An arginine sits on a strand of the target, offering a positive charge at its tip and a greasy stem below it. Around it lie neighbouring strands, a short helical stretch and a proline-rich loop. The target is an alpha/beta hydrolase from Actinomycetes, possibly just one domain of it, and the binder is a helical minibinder of 89 residues.

Target sequence: MPEANDPPALAPTIPAVLEGGPNDLPATVRRLRVPADDQKVKIAHRGGYEHFERAAPRPSGDTAVVFHWTTRTKVAE

Starting binder: SNEDKIRDILIAMISNYLNSLGFSDRMSKELASEIAEMVLPTVVEGLRSVERVTDDSVVAFIEKHYGSVDGFWIKIEELLRLVWKRRAQ

Modelled complex:
């Protein structure tokens, strides 16, 4: 993962959708853009992180890339 | 207030988005706060008729005003670049 404390990502982003995981993740979290090459997404949620991994491309040519929930990690609760 | 609630929702949305792009937690919150202030007047005005602001009402306005949630994120990317240019001056 890039360590992006520097100038903004000028790398192309693509639309993505996050599927699975907790049912209380709102649409504002589940629909986002990600850098085109990223294979994982991490979302802060309830004092921990929800982790998503990129799914294989769908044959239908959907415009958004799908990421499926894999696991949750907690920092401290 | 509704304005404070909208601000908090926007900061959380934008901060999570920036974090997913690879920004640190600290930088994500700093940039999200600045960017949220840039869009806040628009969202507050759009939700003036809403008695109780929720995540759903913010999403509904975003879809109406920006065409889609994706359209909102395109706008947020534009604002991020603007903020970054200001810092470079």
């Amino acid at each position: 993962m890039p360590e992006a404390n520097d100038p903004p990502a000028l790398a192309p982003t693509i639309p993505a959708v996050l599927e699975g995981g907790p049912n209380d993740l709102p649409a504002t979290v589940r629909r986002l853009r990600v850098p085109a090459d990223d294979q994982k997404v991490k979302i802060a949620h309830r004092g921990g992180y929800e982790h998503f991994e990129r799914a294989a491309p769908r044959p239908s040519g959907d415009t958004a890339v799908v990421f499926h929930w894999t696991t949750r990690t907690k920092v401290a609760e | 207030s509704n304005e404070d609630k909208i601000r908090d929702i926007l900061i959380a949305m934008i901060s999570n988005y920036l974090n997913s792009l690879g920004f640190s937690d600290r930088m994500s919150k700093e940039l999200a706060s600045e960017i949220a202030e840039m869009v806040l007047p628009t969202v507050v005005e759009g939700l003036r008729s809403v008695e109780r602001v929720t995540d759903d009402s913010v999403v509904a306005f975003i879809e109406k005003h920006y065409g889609s949630v994706d359209g909102f994120w395109i706008k947020i990317e534009e604002l991020l670049r603007l903020v970054w240019k200001r810092r470079a001056q």

All structures here, and all verdicts on whether binding rises, falls or holds steady, come from computation rather than measurement. Each trial is compared with the parent sequence, the best design up to that point, and its mutations carry forward only if the variant becomes the new parent.

Q: What happens when the binder takes E63F in helix 3 and E77D in helix 4?

A: The pair is predicted to weaken binding, and the start remains the parent. One mutation trades an acid for an aromatic ring, and the other shortens an acid. Neither design can be placed reliably on the target, so contacts cannot explain the difference.

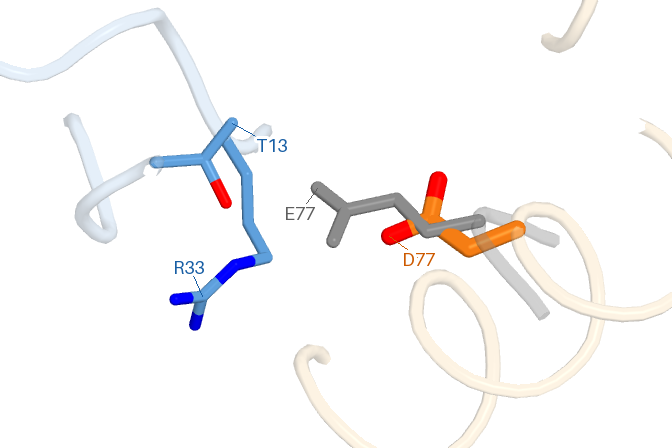
E77D near target T13 and R33, with the old side chain in gray, the new one in orange and target residues in blue. Throughout, dashed lines are the polar contacts of just the one model drawn; some don't hold up in repeat predictions, and the text doesn't count them.

Q: What does Y17F do in helix 1?

A: The modelled interaction gets far stronger, and this variant becomes the parent sequence. The binder's placement, uncertain with tyrosine, is now well defined, with F17 lying against target R33. Only a hydroxyl has been removed, which suggests that a polar group is costly to bury here while a plain ring suits the arginine's side chain.

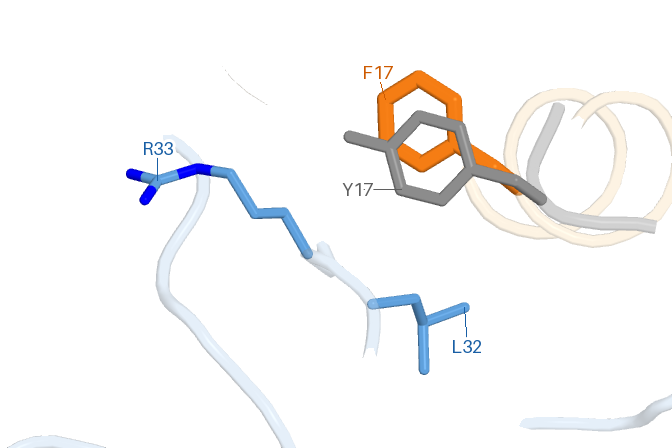
Y17F beside target L32 and R33.

Q: How does the binder fare with N19Y in helix 1 and D55Y in helix 3?

A: It is expected to be a weaker binder, so both are dropped. Where N19 only grazes target K42, Y19 hydrogen-bonds to it and rests against both K42 and target Y49. Y55 keeps the aspartate's contact with target P26 and hydrogen bond to target T28, but stops packing against T28.

The binder also shifts. It gains contacts with target L32 and D6, while its I9 leaves T28 and its N16 loses target I43 and a hydrogen bond to the target's A44 backbone. The rings may win local contacts at the expense of the overall fit, though neither can be blamed alone.

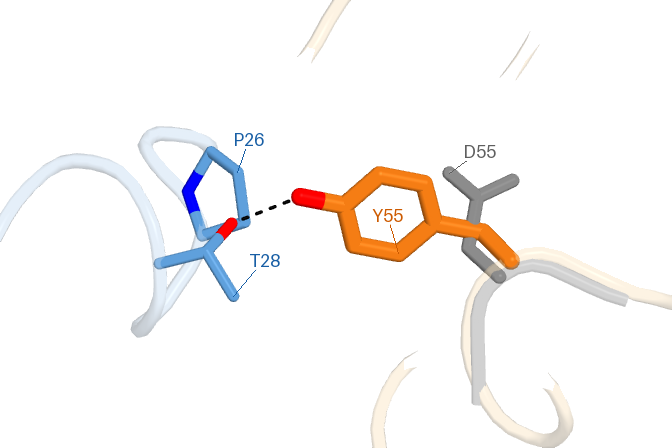
D55Y with target P26 and T28, the old binder laid onto the new pose.

Q: What follows from D70P in helix 4?

A: Binding is predicted to weaken sharply, and the parent stands. D70 forms a salt bridge with target R33 and sits against both R33 and target P15, whereas the proline variant has no dependable binding position. Proline removes the charge and can disturb a helix, and either effect could contribute.

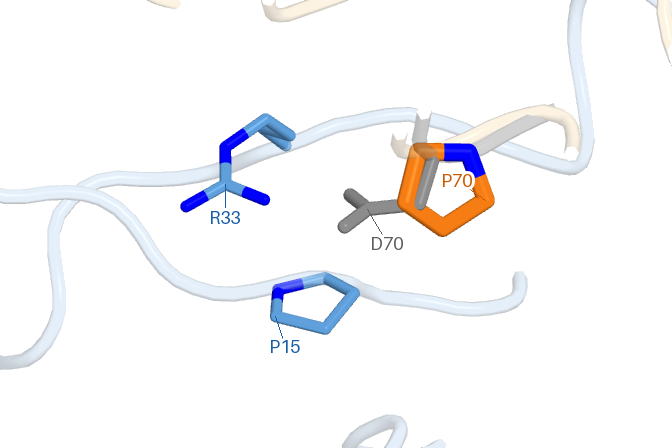
D70P next to target P15 and R33.

Q: What about F23D, in a binder loop, together with L80S in helix 4?

A: This variant is expected to be a much weaker binder and is set aside. In the parent, F23 covers target P7 and P8, and L80 also meets P7. Neither replacement keeps a lasting contact. The proline rings probably need nonpolar partners, although the trial cannot divide the loss between the mutations.

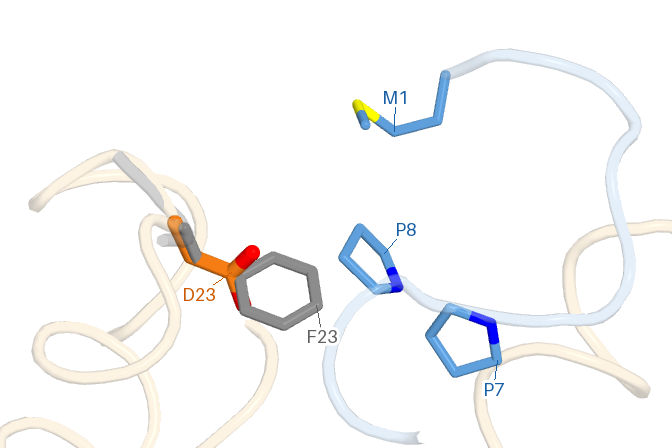
F23D with target M1, P7 and P8.

Q: Does W84L, in helix 4, make a difference?

A: Predicted binding stays about the same, and the parent keeps its tryptophan. W84 lies against target D6 and P7. The smaller leucine only brushes target L10, while binder L80 gains packing on that same residue. A large ring seems dispensable here.

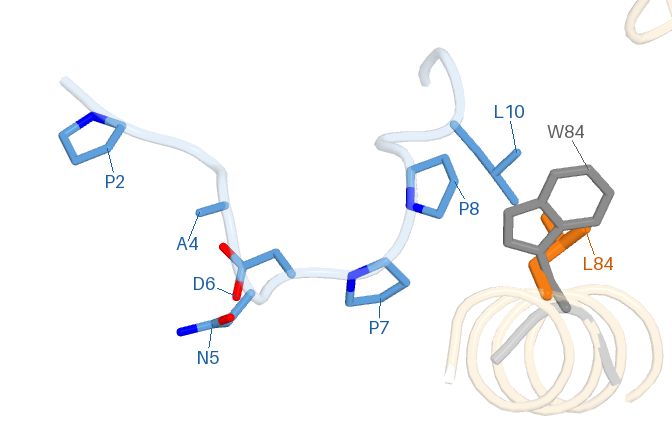
W84L among target P2, A4, N5, D6, P7, P8 and L10.

Q: What is the effect of D25L in helix 2?

A: The modelled interaction gets much weaker, so D25 stays. The aspartate hydrogen-bonds to target Y49, which leucine cannot do, and L25 merely skims Y49 and target A44. Binder I9 also loses target T28, and binder N16 loses both target I43 and its bond to the A44 backbone. The aspartate's bond may help hold neighbouring helix 1 in place.

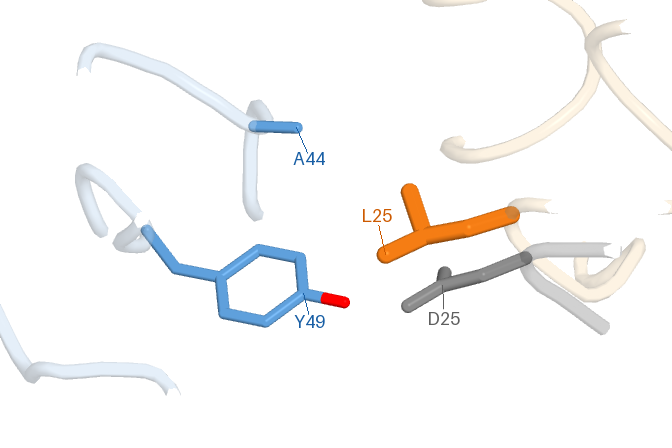
D25L near target A44 and Y49.

Q: How does helix 1 respond to L21Y?

A: The mutation is predicted to weaken binding greatly and is not kept. L21 fits against target P35, but with tyrosine there the binder's position becomes uncertain. A longer, rigid side chain with a polar tip probably cannot use the space that leucine fills.

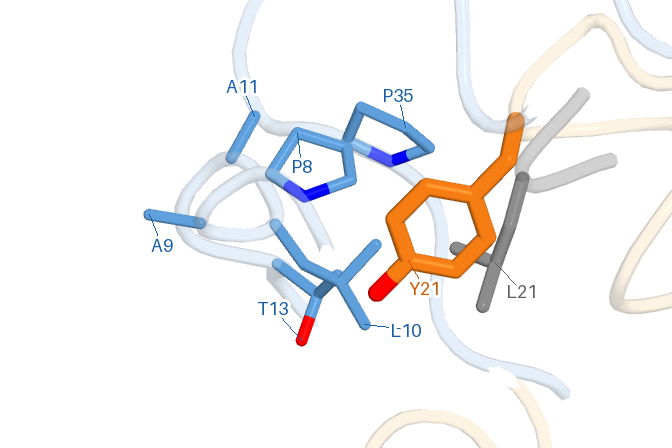
L21Y with target P8, A9, L10, A11, T13 and P35.

Q: And N19L, in the same helix?

A: This is predicted to strengthen binding, and it gives the new parent sequence. N19 makes only glancing contact with target K42, while L19 lightly touches target K42, A44 and Y49. Next door, binder S20 gains a hydrogen bond to the backbone of target R33. Leucine may suit the lysine stem and tyrosine ring while letting the helix settle. The bulkier Y19 reaches this patch too, but its pairing with D55Y prevents a clean comparison.

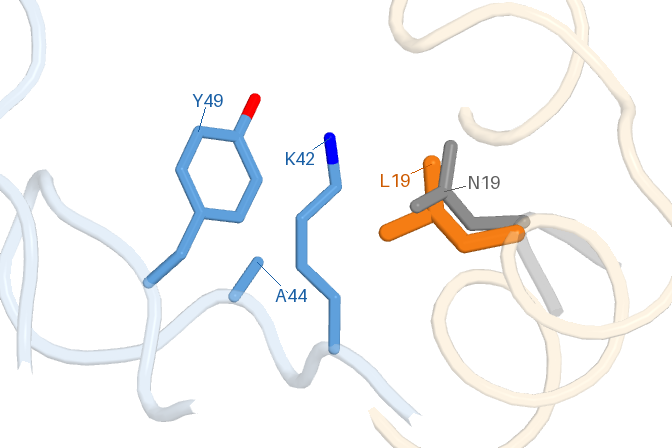
N19L beside target K42, A44 and Y49.

Q: What comes of reversing a charge with K85E in helix 4?

A: The modelled interaction is essentially unchanged, and the parent is retained. Neither lysine nor glutamate holds a contact with the target, which likely explains the indifference. Binder F23 picks up target P7 and binder R81 picks up target L10, without evident benefit.

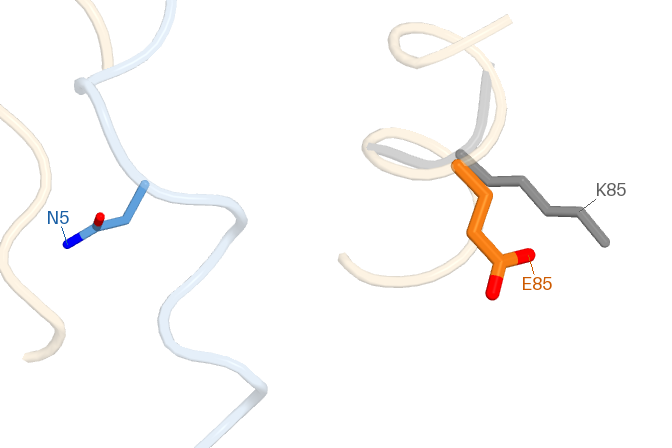
K85E with target N5.

Q: What of the opposite reversal, E77K, in the same helix?

A: The result is expected to be a weaker binder, so E77 remains. The glutamate hydrogen-bonds to target T13 and forms a salt bridge with target R33. Lysine keeps a bond to T13 but puts a positive charge close to the arginine. Swapping attraction for repulsion is the likely cost, and a new contact between binder W84 and target N5 does not offset it.

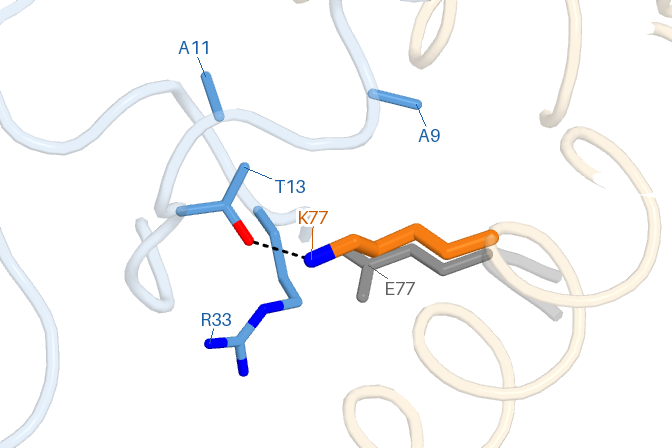
E77K near target A9, A11, T13 and R33.

Q: How does V69I play out in helix 4?

A: Binding is predicted to hold steady, and the parent keeps valine. Both branched side chains lean on target R31, so the extra carbon appears to be accommodated without adding anything useful.

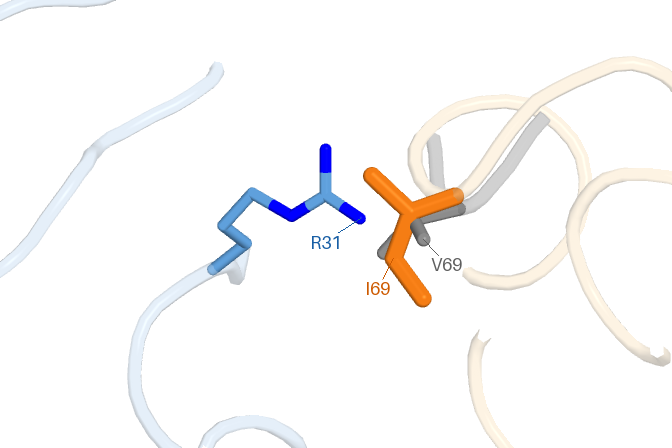
V69I beside target R31.

Q: What does V58A do in helix 3?

A: It leaves computed binding much as it is and is not carried forward. Valine and alanine each only just reach target T28, so there seems to be little packing to lose in this parent.

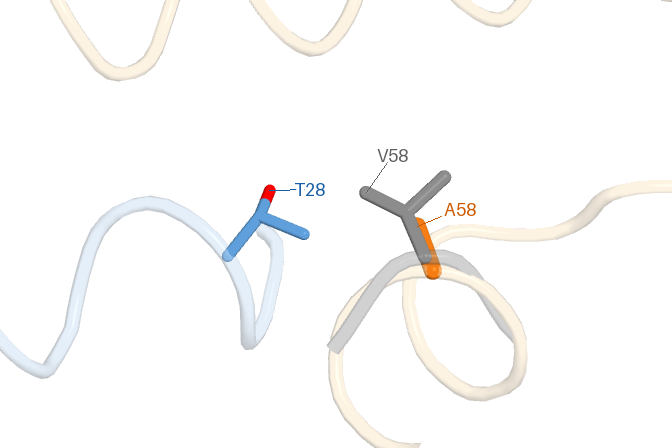
V58A near target T28.

Q: What happens with W73K and K85H, both in helix 4?

A: Together they are predicted to weaken binding severely, and both are discarded. W73 hydrogen-bonds to the backbone of target R31 and spreads over target L32 and R33, while K85 has no stable partner on the target. The variant cannot be docked with confidence. Replacing the ring with a positive charge near the arginines is the more plausible cause, but W73K is not tested alone.

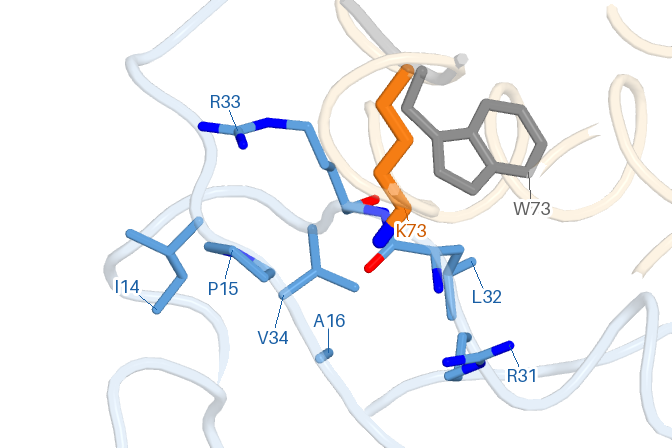
W73K with target I14, P15, A16, R31, L32, R33 and V34, the variant laid onto the parent's pose.

Q: What happens with S20N in helix 1 and W84L in helix 4?

A: The modelled interaction gets stronger, and both mutations enter the parent sequence. S20 bonds to the backbone of target R33, whereas N20 bonds to the backbone of target K42 and nestles against target V41. L84 meets target P7 and P8, as the tryptophan does. Binder L19 now sits firmly on target K42 and Y49, and binder V58 on target T28.

Since W84L alone makes little difference in an earlier parent, S20N is probably the main contributor. Its longer amide may reach a backbone partner that serine cannot.

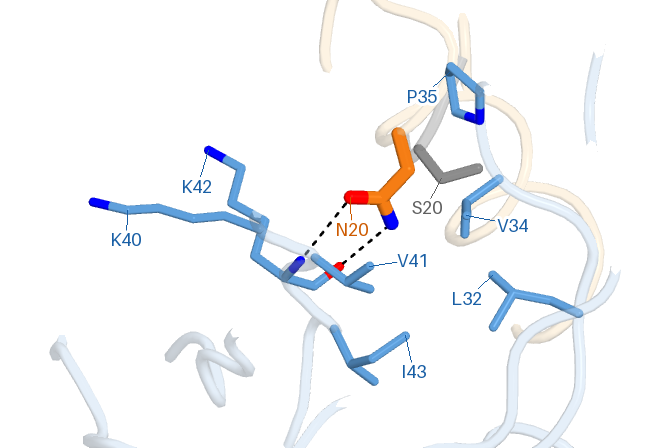
S20N among target L32, V34, P35, K40, V41, K42 and I43.

Q: Does L84F change anything in helix 4?

A: The variant is expected to bind about as well as the parent, which keeps leucine. Contact moves from target P7 and P8 to target D6. Tryptophan, leucine and phenylalanine all appear to find an acceptable resting place along this loop.

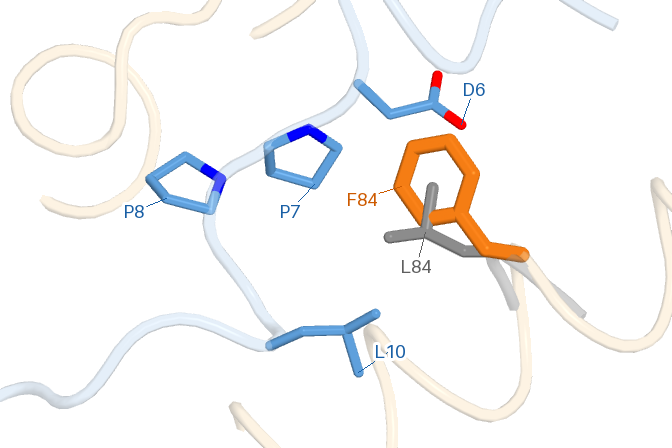
L84F with target D6, P7, P8 and L10.

Q: How does N20F fare in helix 1?

A: It is predicted to weaken binding by a wide margin, and N20 stays. The ring presses against target L32, V41 and I43 but cannot make asparagine's bond to the target's K42 backbone. Binder L19 loses K42, and binder N16 loses I43 and its bond to the backbone of target A44. Serine and asparagine both bond to target backbone, so this position seems to call for a compact polar group.

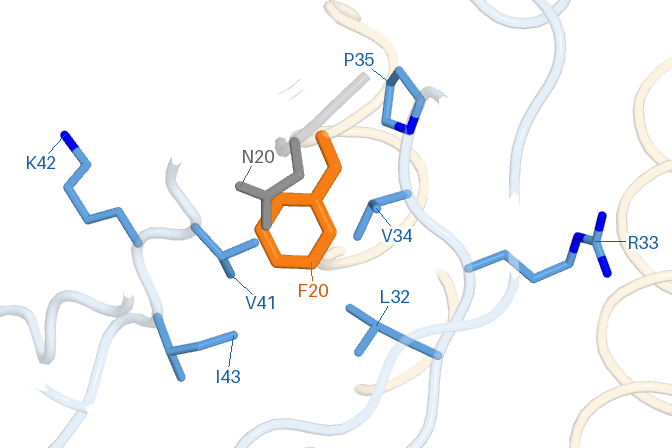
N20F among target L32, R33, V34, P35, V41, K42 and I43.

Q: What results from R48K in a binder loop with R81V in helix 4?

A: Modelled binding is about level, so the parent is unchanged. Position 48 makes no consistent target contact with either side chain. R81 lies along target P7 and L10, while valine only grazes L10, suggesting that this packing contributes little.

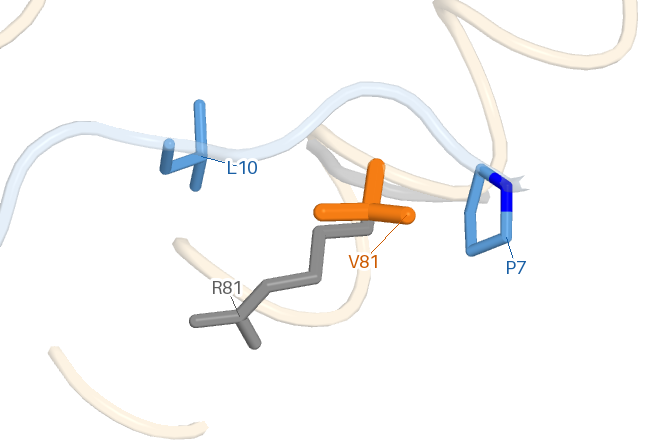
R81V near target P7 and L10.

The best design overall carries Y17F, N19L, S20N and W84L. It has a confidently modelled interface and is expected to be a far stronger binder than the start.

Final binder: SNEDKIRDILIAMISNFLLNLGFSDRMSKELASEIAEMVLPTVVEGLRSVERVTDDSVVAFIEKHYGSVDGFWIKIEELLRLVLKRRAQ

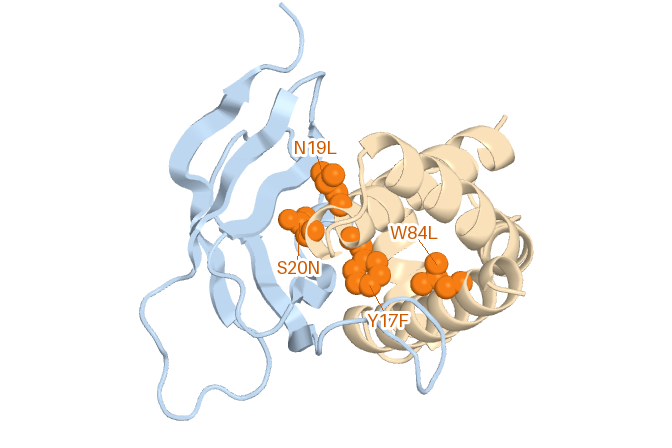
The whole final complex, with the target in pale blue, the binder in pale orange and the side chains that differ from the start as orange spheres.

The predictions favor a binder that surrounds target R33, with nonpolar side chains at binder F17, W73 and I74 and acids at D70 and E77. Nearby, binder E63 pairs with the charge of target R31, and W73 bonds to that residue's backbone. Along the target strand from V41 to A44, they favor compact amides at binder 16 and 20 that bond to backbone, with leucine at 19 against target K42 and Y49.

Around this core, the preferred design sets binder L21 on target P35, and gathers binder I9, M13, D55, V58 and V59 around target T28. The target's proline-rich loop appears to prefer nonpolar partners, with some latitude in size at binder 84. Binder positions 48, 58, 69 and 81 tolerate the substitutions tried, and 85 accepts a charge reversal.

The predictions argue against tyrosine at binder 17 or 21, a bulky ring at 20, leucine in place of the acid at 25, proline at 70, polar replacements at 23 and 80 together, and positive charge beside target R33. They also disfavor added packing that comes at the cost of hydrogen bonds to the target's backbone.